Reshaping a minibinder against a short-chain dehydrogenase/reductase

The target was a short-chain dehydrogenase/reductase family oxidoreductase from Pseudomonadota: MLVHNAGVFPFVGIEELGDADLELTLSVNLKTAFWLAQAAIPWLRKSEHGRLLFTSSVTGPRVAMPGLTHYAASKAGLNGFIRSAALEFAKYGVTVNGVEPGLIHTPAMANLGDEANSERMRANIPLKRLGEPREIAAAMMYLASRDAGFVTGQTIVVDGGALLPENPEALLW

The starting minibinder had 65 residues: SDVVIVDDPDYEVTDNPLGKANFRDDGQLRALIVYRDGDEVRVVVKEVDSPNDDDVTDGEEVPIN

A model of the two together, with the target as the first chain:
């Protein structure tokens, strides 16, 4: 089974994970949330309906894959940041939320090219397809909207129901 | 005006830039770009025509802790 990660990270087991790769993963996936939030304070503080939005993942916060300890830790940590930052930014009327994508049809996923692998991935998703990048963007647009002003500290899972089956037989209904 | 900060889609891990977000302020599209300069992490802000622009050389540095 191949988990999409934009082609930058190979899967690497904990026994082989080097400190440089761990630090890079934490910096890009987790520490950038802190740095972006700090840098954005001048604009967020003066906004009427400010929004701070992050892309998380189902991997880490909800489920896991072997070879992704660094990625999963960073994404689970990002959800923790979202909750705590939501409390801190509430005084500005700013909401802090995120989206947890499942398997999404991206150029990296399209470049895998193997029809049997593609069918296997789709078969494991209740909606029988990958999500599209625009469907992640649509969840972000809702969270950014005026009507989402009472939603803060939350993440929306967008995975086609992939996390719901208790076993493979649930997919055969 | 409403300020919406959206972190980049997390499909790629790079060593520089580390990340970015786009937002609008008075209708102007801007980017915050996080990058590593030696042992330091820095952020710049710039006006951009596209969310794909991540060139830090023409940005204005923004303080972080």
């Amino acid at each position: 089974m191949l988990v999409h990660n934009a082609g930058v990270f190979p899967f690497v087991g904990i026994e082989e994970l080097g400190d440089a790769d761990l630090e890079l993963t934490l910096s890009v996936n987790l520490k950038t949330a802190f740095w972006l939030a700090q840098a954005a304070i001048p604009w967020l503080r003066k906004s009427e309906h400010g929004r701070l939005l992050f892309t998380s993942s189902v991997t880490g916060p909800r489920v896991a894959m072997p070879g992704l300890t660094h990625y999963a830790a960073s994404k689970a940590g990002l959800n923790g940041f979202i909750r705590s930052a939501a409390l801190e930014f509430a005084k500005y009327g700013v909401t802090v939320n995120g989206v947890e994508p499942g398997l999404i049809h991206t150029p990296a996923m399209a470049n895998l090219g193997d029809e049997a692998n593609s069918e296997r991935m789709r078969a494991n998703i209740p909606l029988k397809r990958l999500g599209e990048p625009r469907e992640i963007a649509a969840a972000m647009m809702y969270l950014a909207s005026r009507d989402a002003g009472f939603v803060t500290g939350q993440t929306i899972v967008v995975d086609g129901g992939a996390l719901l089956p208790e076993n493979p037989e649930a997919l055969l209904w | 005006s409403d300020v919406v900060i959206v972190d980049d889609p997390d499909y790629e891990v790079t060593d520089n830039p580390l990340g970015k977000a786009n937002f609008r302020d008075d209708g102007q599209l801007r980017a915050l770009i996080v990058y590593r300069d030696g042992d330091e992490v820095r952020v710049v802000v710039k006006e951009v025509d596209s969310p794909n622009d991540d060139d830090v050389t023409d940005g204005e540095e923004v303080p972080i802790n």

The site combined a target strand, R51 to T55, with a largely hydrophobic helical face bearing W35, L36, A39, A40 and W43. The binder's first strand paired with the target strand, while its other strands covered the helix. Each mutant was built on and compared with the template, the best design so far. Every structure and outcome here reflects a prediction model's picture of the interface rather than a laboratory measurement.

The first mutant, L32→F with V41→D, was expected to be a far weaker binder. In the template, L32 rested on target A40 and V41 on target W35. The mutant could not be placed reliably, leaving the cause uncertain, though a carboxylate is a poor substitute for valine against a tryptophan ring.

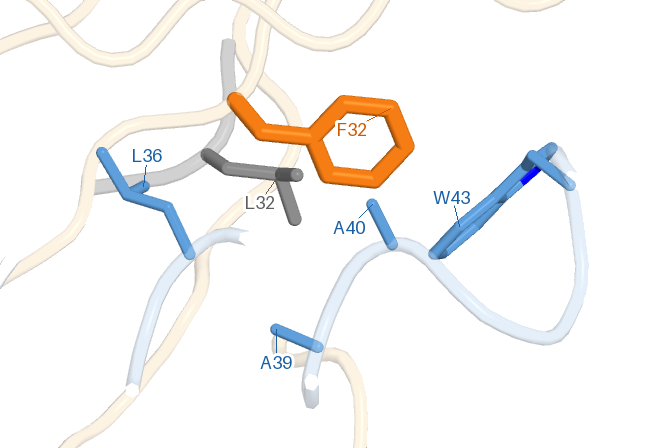
L32→F overlaid on the template's pose near target L36, A39, A40 and W43, with the old side chain gray, the new one orange and target residues blue. The close-ups each come from a single predicted structure, whose polar contacts are dashed; a bond that most other predictions lack is treated as absent in the text.

Pairing D2→S with V43→K was predicted to weaken binding greatly. Binder D2 had formed a salt bridge with target R146, and V43 had covered target A39. No dependable pose emerged, but burying a lysine against the nonpolar helix was a plausible cost.

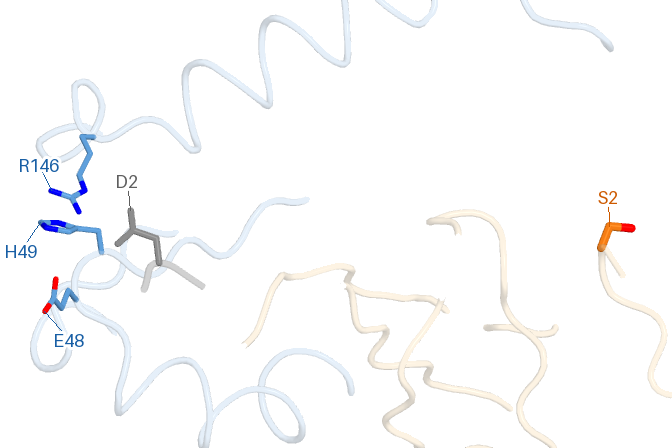
D2→S overlaid on the template's pose, beside target E48, H49 and R146.

With I5→F and R36→H, the mutant scored about level with the template, which was kept. Binder I5 had nestled among target A40, L44 and L52 while its backbone paired with the target strand, and R36 had hydrogen-bonded to target S27. The pose shifted, and neither replacement held a steady contact. These losses did not explain the even result.

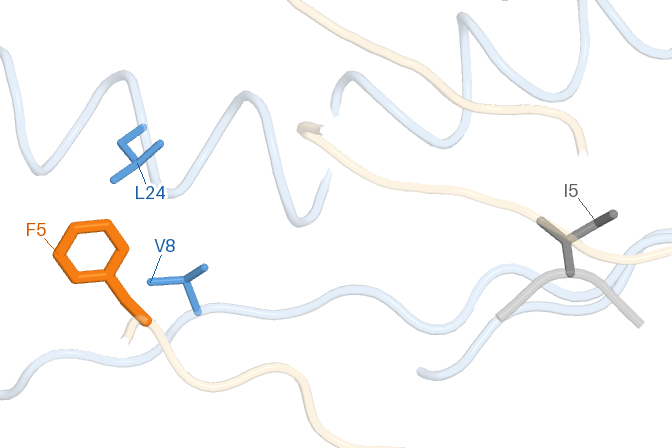
I5→F near target V8 and L24, with the old binder overlaid on the new pose.

The swaps P9→D, R30→Y and V41→Y were together expected to reduce affinity. Binder D9 gained a salt bridge with target K75, whereas Y30 lost the arginine's faint contact with target W43. Binder Y41 still lay on target W35, but L18 no longer did, suggesting that the larger ring disturbed neighboring packing.

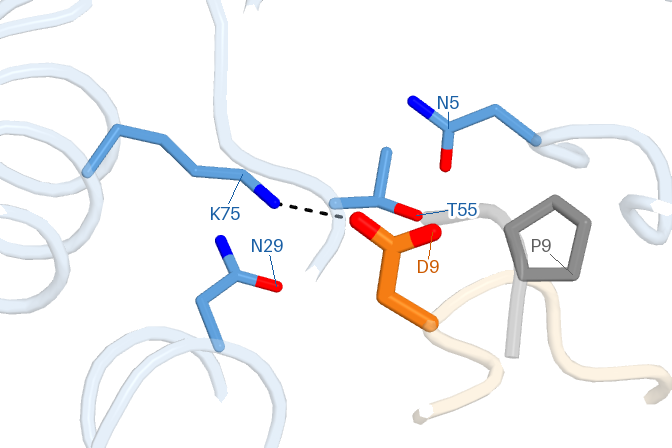
P9→D among target N5, N29, T55 and K75, with the old binder overlaid on the new pose.

On its own, D25→E left predicted affinity about unchanged and was not adopted. The aspartate had leaned on target W43, while the longer glutamate hydrogen-bonded to it and formed a salt bridge with target K46. The pose also moved and binder V13 left target L24, perhaps offsetting those gains.

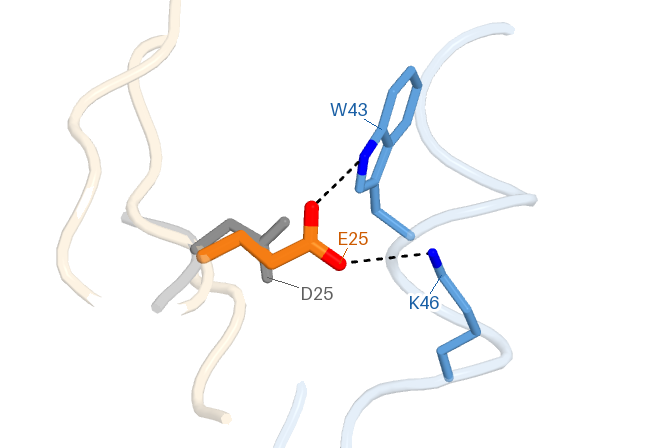
D25→E beside target W43 and K46.

A mutant carrying E12→R, T14→R and I64→M scored far below the template. Binder loop residues E12 and T14 had only grazed the target around V28, whereas I64 had sat against target W35, Q38 and A39. Without a trustworthy pose, the added positive charge and the lost branched side chain both remained possible causes.

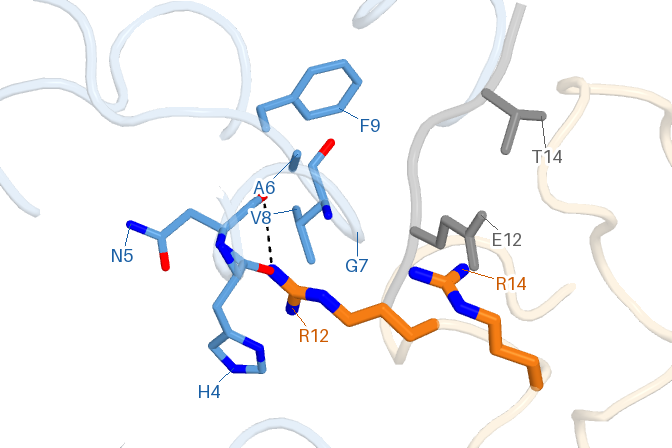
E12→R and T14→R near target residues H4 through F9.

Combining A21→F and L32→I was predicted to weaken binding sharply. Both positions kept their partners and added others, with F21 reaching target F54 and I32 reaching target L36. However, binder V62 lost target W43, and binder I64 lost target A39. Extra bulk within the interface may have lifted the binder's tail off the helix.

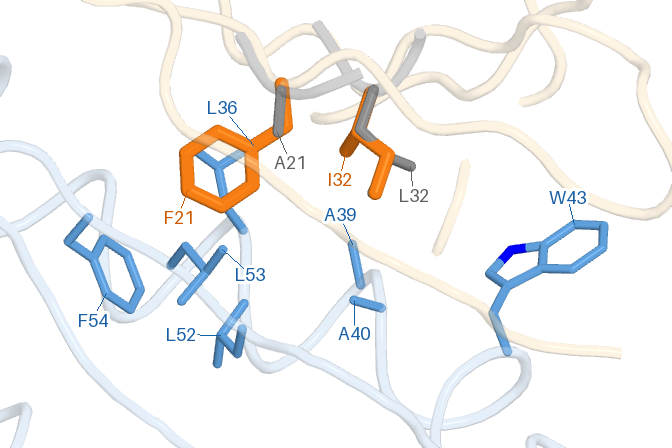
A21→F and L32→I among target L36, A39, A40, W43 and F54.

The mutant with D7→Q, P17→K and D25→E was expected to be a stronger binder and became the template. Binder Q7 retained the backbone bond to target L53 and the packing against F54, adding contact with target L36 and a hydrogen bond to target T32. A neutral amide probably suited these nonpolar surroundings better than a carboxylate. Binder E25 hydrogen-bonded to target W43, and K17 made no lasting contact, but no single swap could be credited.

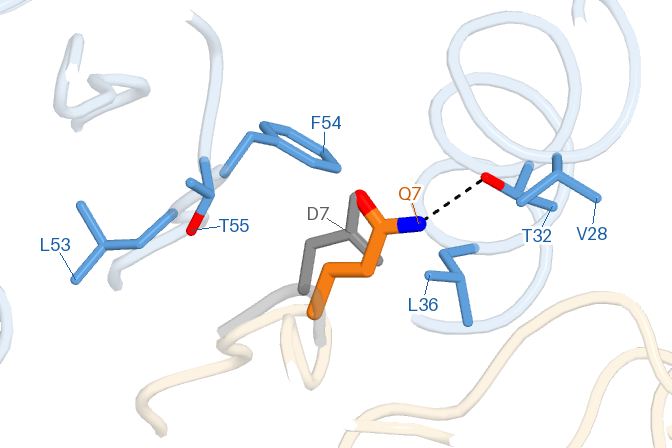
D7→Q beside target T32, L36, L53, F54 and T55.

Introducing D2→V and V13→I made little difference to predicted binding, so the template stayed. Binder I13 added contact with target F9. Binder V2 gave up the salt bridge to target R146 and took over its neighbor V3's place against target W43, S47 and R51. The binder's first residues apparently slid along, trading one set of contacts for a comparable one.

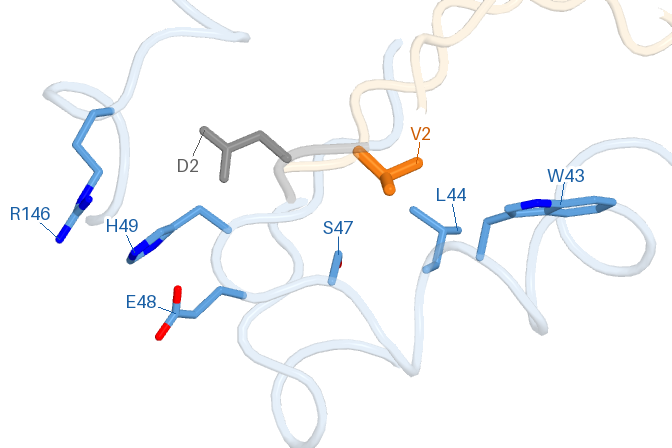
D2→V near target W43, S47, H49 and R146.

The single swap V62→I scored on a par with the template and was set aside. Both side chains touched target A39 and W43, so the extra carbon found no new partner.

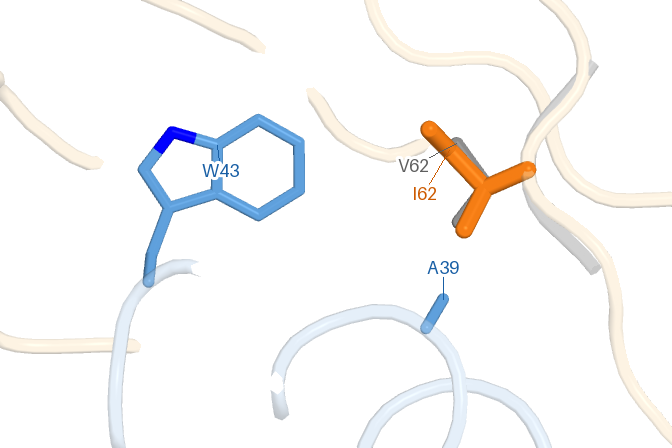
V62→I against target A39 and W43.

Together, V43→L and N65→Q were expected to reduce affinity. Binder L43 spread from target A39 onto W35 and L36, while Q65 touched target Q38 without the former backbone hydrogen bond. Binder L18, V62 and I64 all lost helix contacts, so leucine may have gained its reach at their expense.

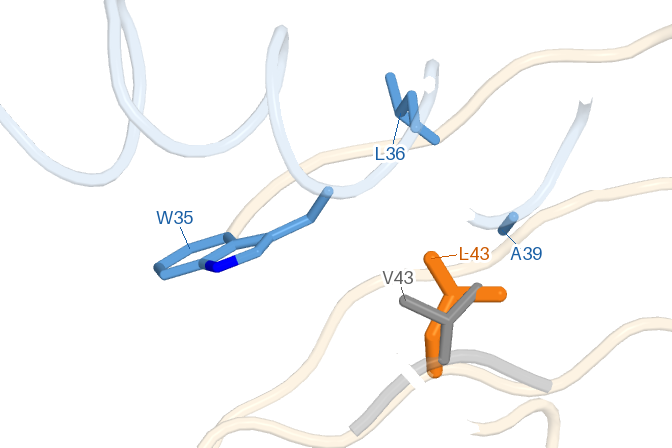
V43→L against target W35, L36 and A39.

V3→L with L32→F was predicted to strengthen binding, and both swaps entered the template. Binder L3 kept its backbone bond to target R51 and extended its packing to target L44. Binder F32 covered target A39, A40 and W43, where leucine had met only A40. The small alanines plausibly left room for a ring. This pointed to V41→D as the likelier problem in the first mutant, although the backgrounds differed.

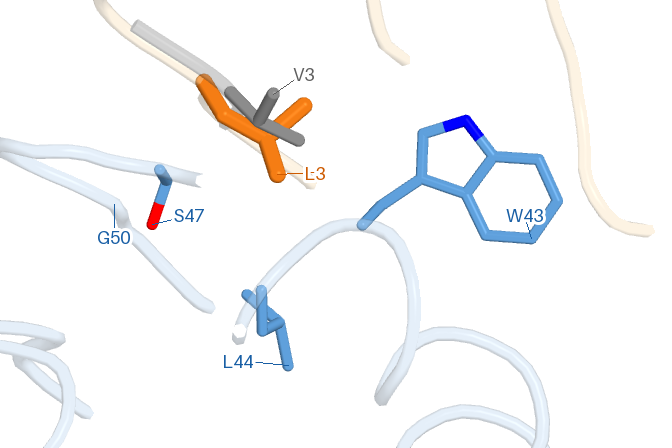
V3→L beside target W43, L44, S47 and G50.

The Y11→F mutant scored above the template and replaced it. Tyrosine at this binder loop position had no consistent target contact, and phenylalanine merely brushed target N5. The predicted gain belonged to removing the hydroxyl, but the contacts did not explain it.

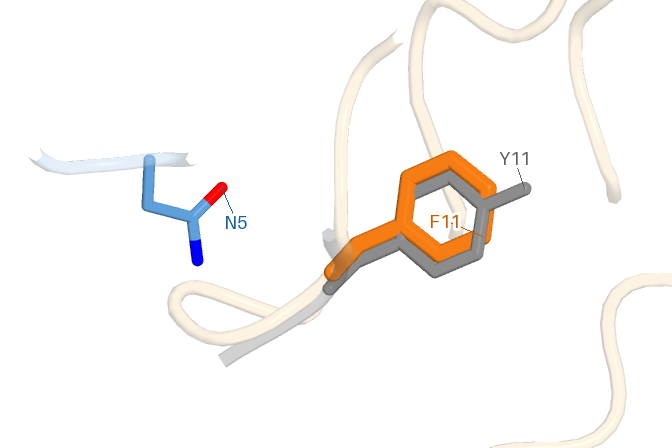
Y11→F near target N5.

V13→L, G19→V and I64→A gave a mutant expected to be a much weaker binder. Binder L13 exchanged target V8 for F9, and V19 pressed on target T32 and L36 where glycine had hardly made contact. Binder A64 lost target W35 and A39 and only skimmed Q38. Shrinking that anchor may have been costly, as may replacing a flexible glycine.

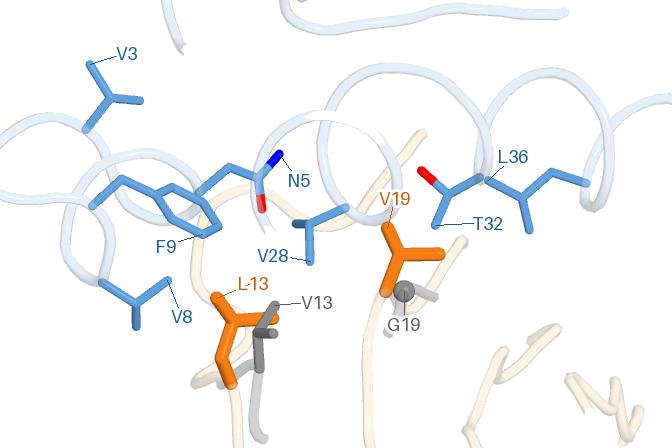
V13→L and G19→V near target V8, F9, V28, T32 and L36.

The combination of Q7→W, L18→E and I64→V scored far below the template. Binder W7 kept the strand pairing but lacked the hydrogen bond that Q7 by then made to the backbone of target T55. Binder E18 bonded to target S27 but brought a charge against target V28, while V64 preserved isoleucine's partners. The first two swaps therefore seemed the likelier causes.

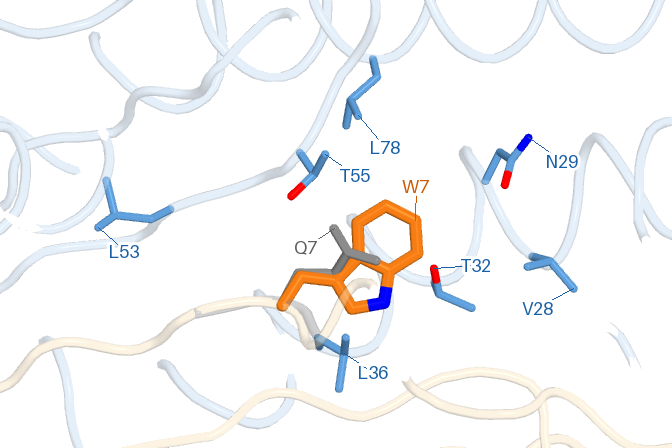
Q7→W among target T32, L36, L53, T55 and L78.

The reversal E25→D was predicted to weaken binding, and glutamate was retained. The shorter side chain lost its hydrogen bond to target W43 and scarcely reached the ring. Length apparently mattered in this template, even though the forward swap alone had been neutral in the starting design.

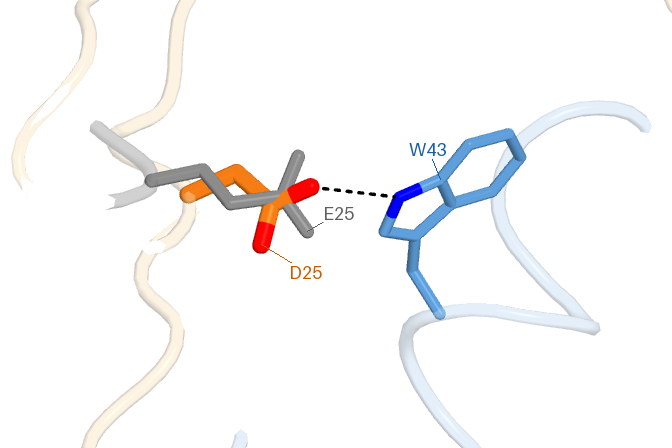
E25→D beside target W43.

The best design carried V3→L, D7→Q, Y11→F, P17→K, D25→E and L32→F, and was expected to be a far stronger binder than the start: SDLVIVQDPDFEVTDNKLGKANFREDGQLRAFIVYRDGDEVRVVVKEVDSPNDDDVTDGEEVPIN

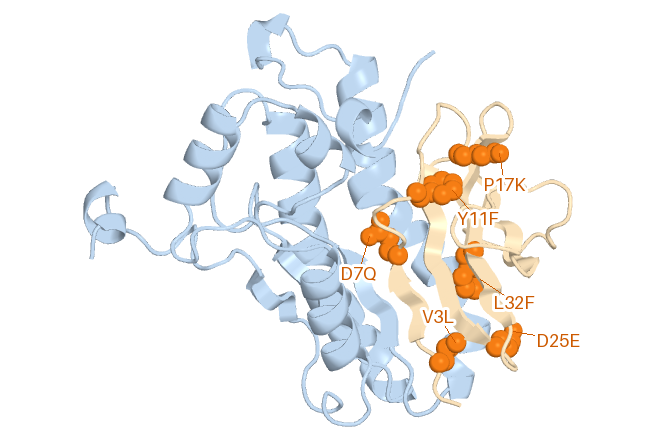
The final complex, with the target pale blue, the binder pale orange and side chains that differ from the start as orange spheres.

The predictions favored a binder that paired the backbone of positions 3, 5 and 7 with target R51 and L53 and laid a nonpolar surface over the helix. The preferred combination had leucine at binder position 3, a neutral hydrogen-bonding glutamine at 7, phenylalanine at 11 and 32, and a glutamate at 25 long enough to reach target W43. Compact side chains at binder positions 21, 34, 41 and 43, with branched hydrophobic ones at 62 and 64, completed the cover.

The predictions disfavored mutants with charge at binder positions 18, 41 or 43, added bulk at 7, 19, 21, 41 or 43, or alanine at 64, though each of these came with other swaps. New contacts were a poor guide on their own, especially when neighboring residues lost their hold on the helix.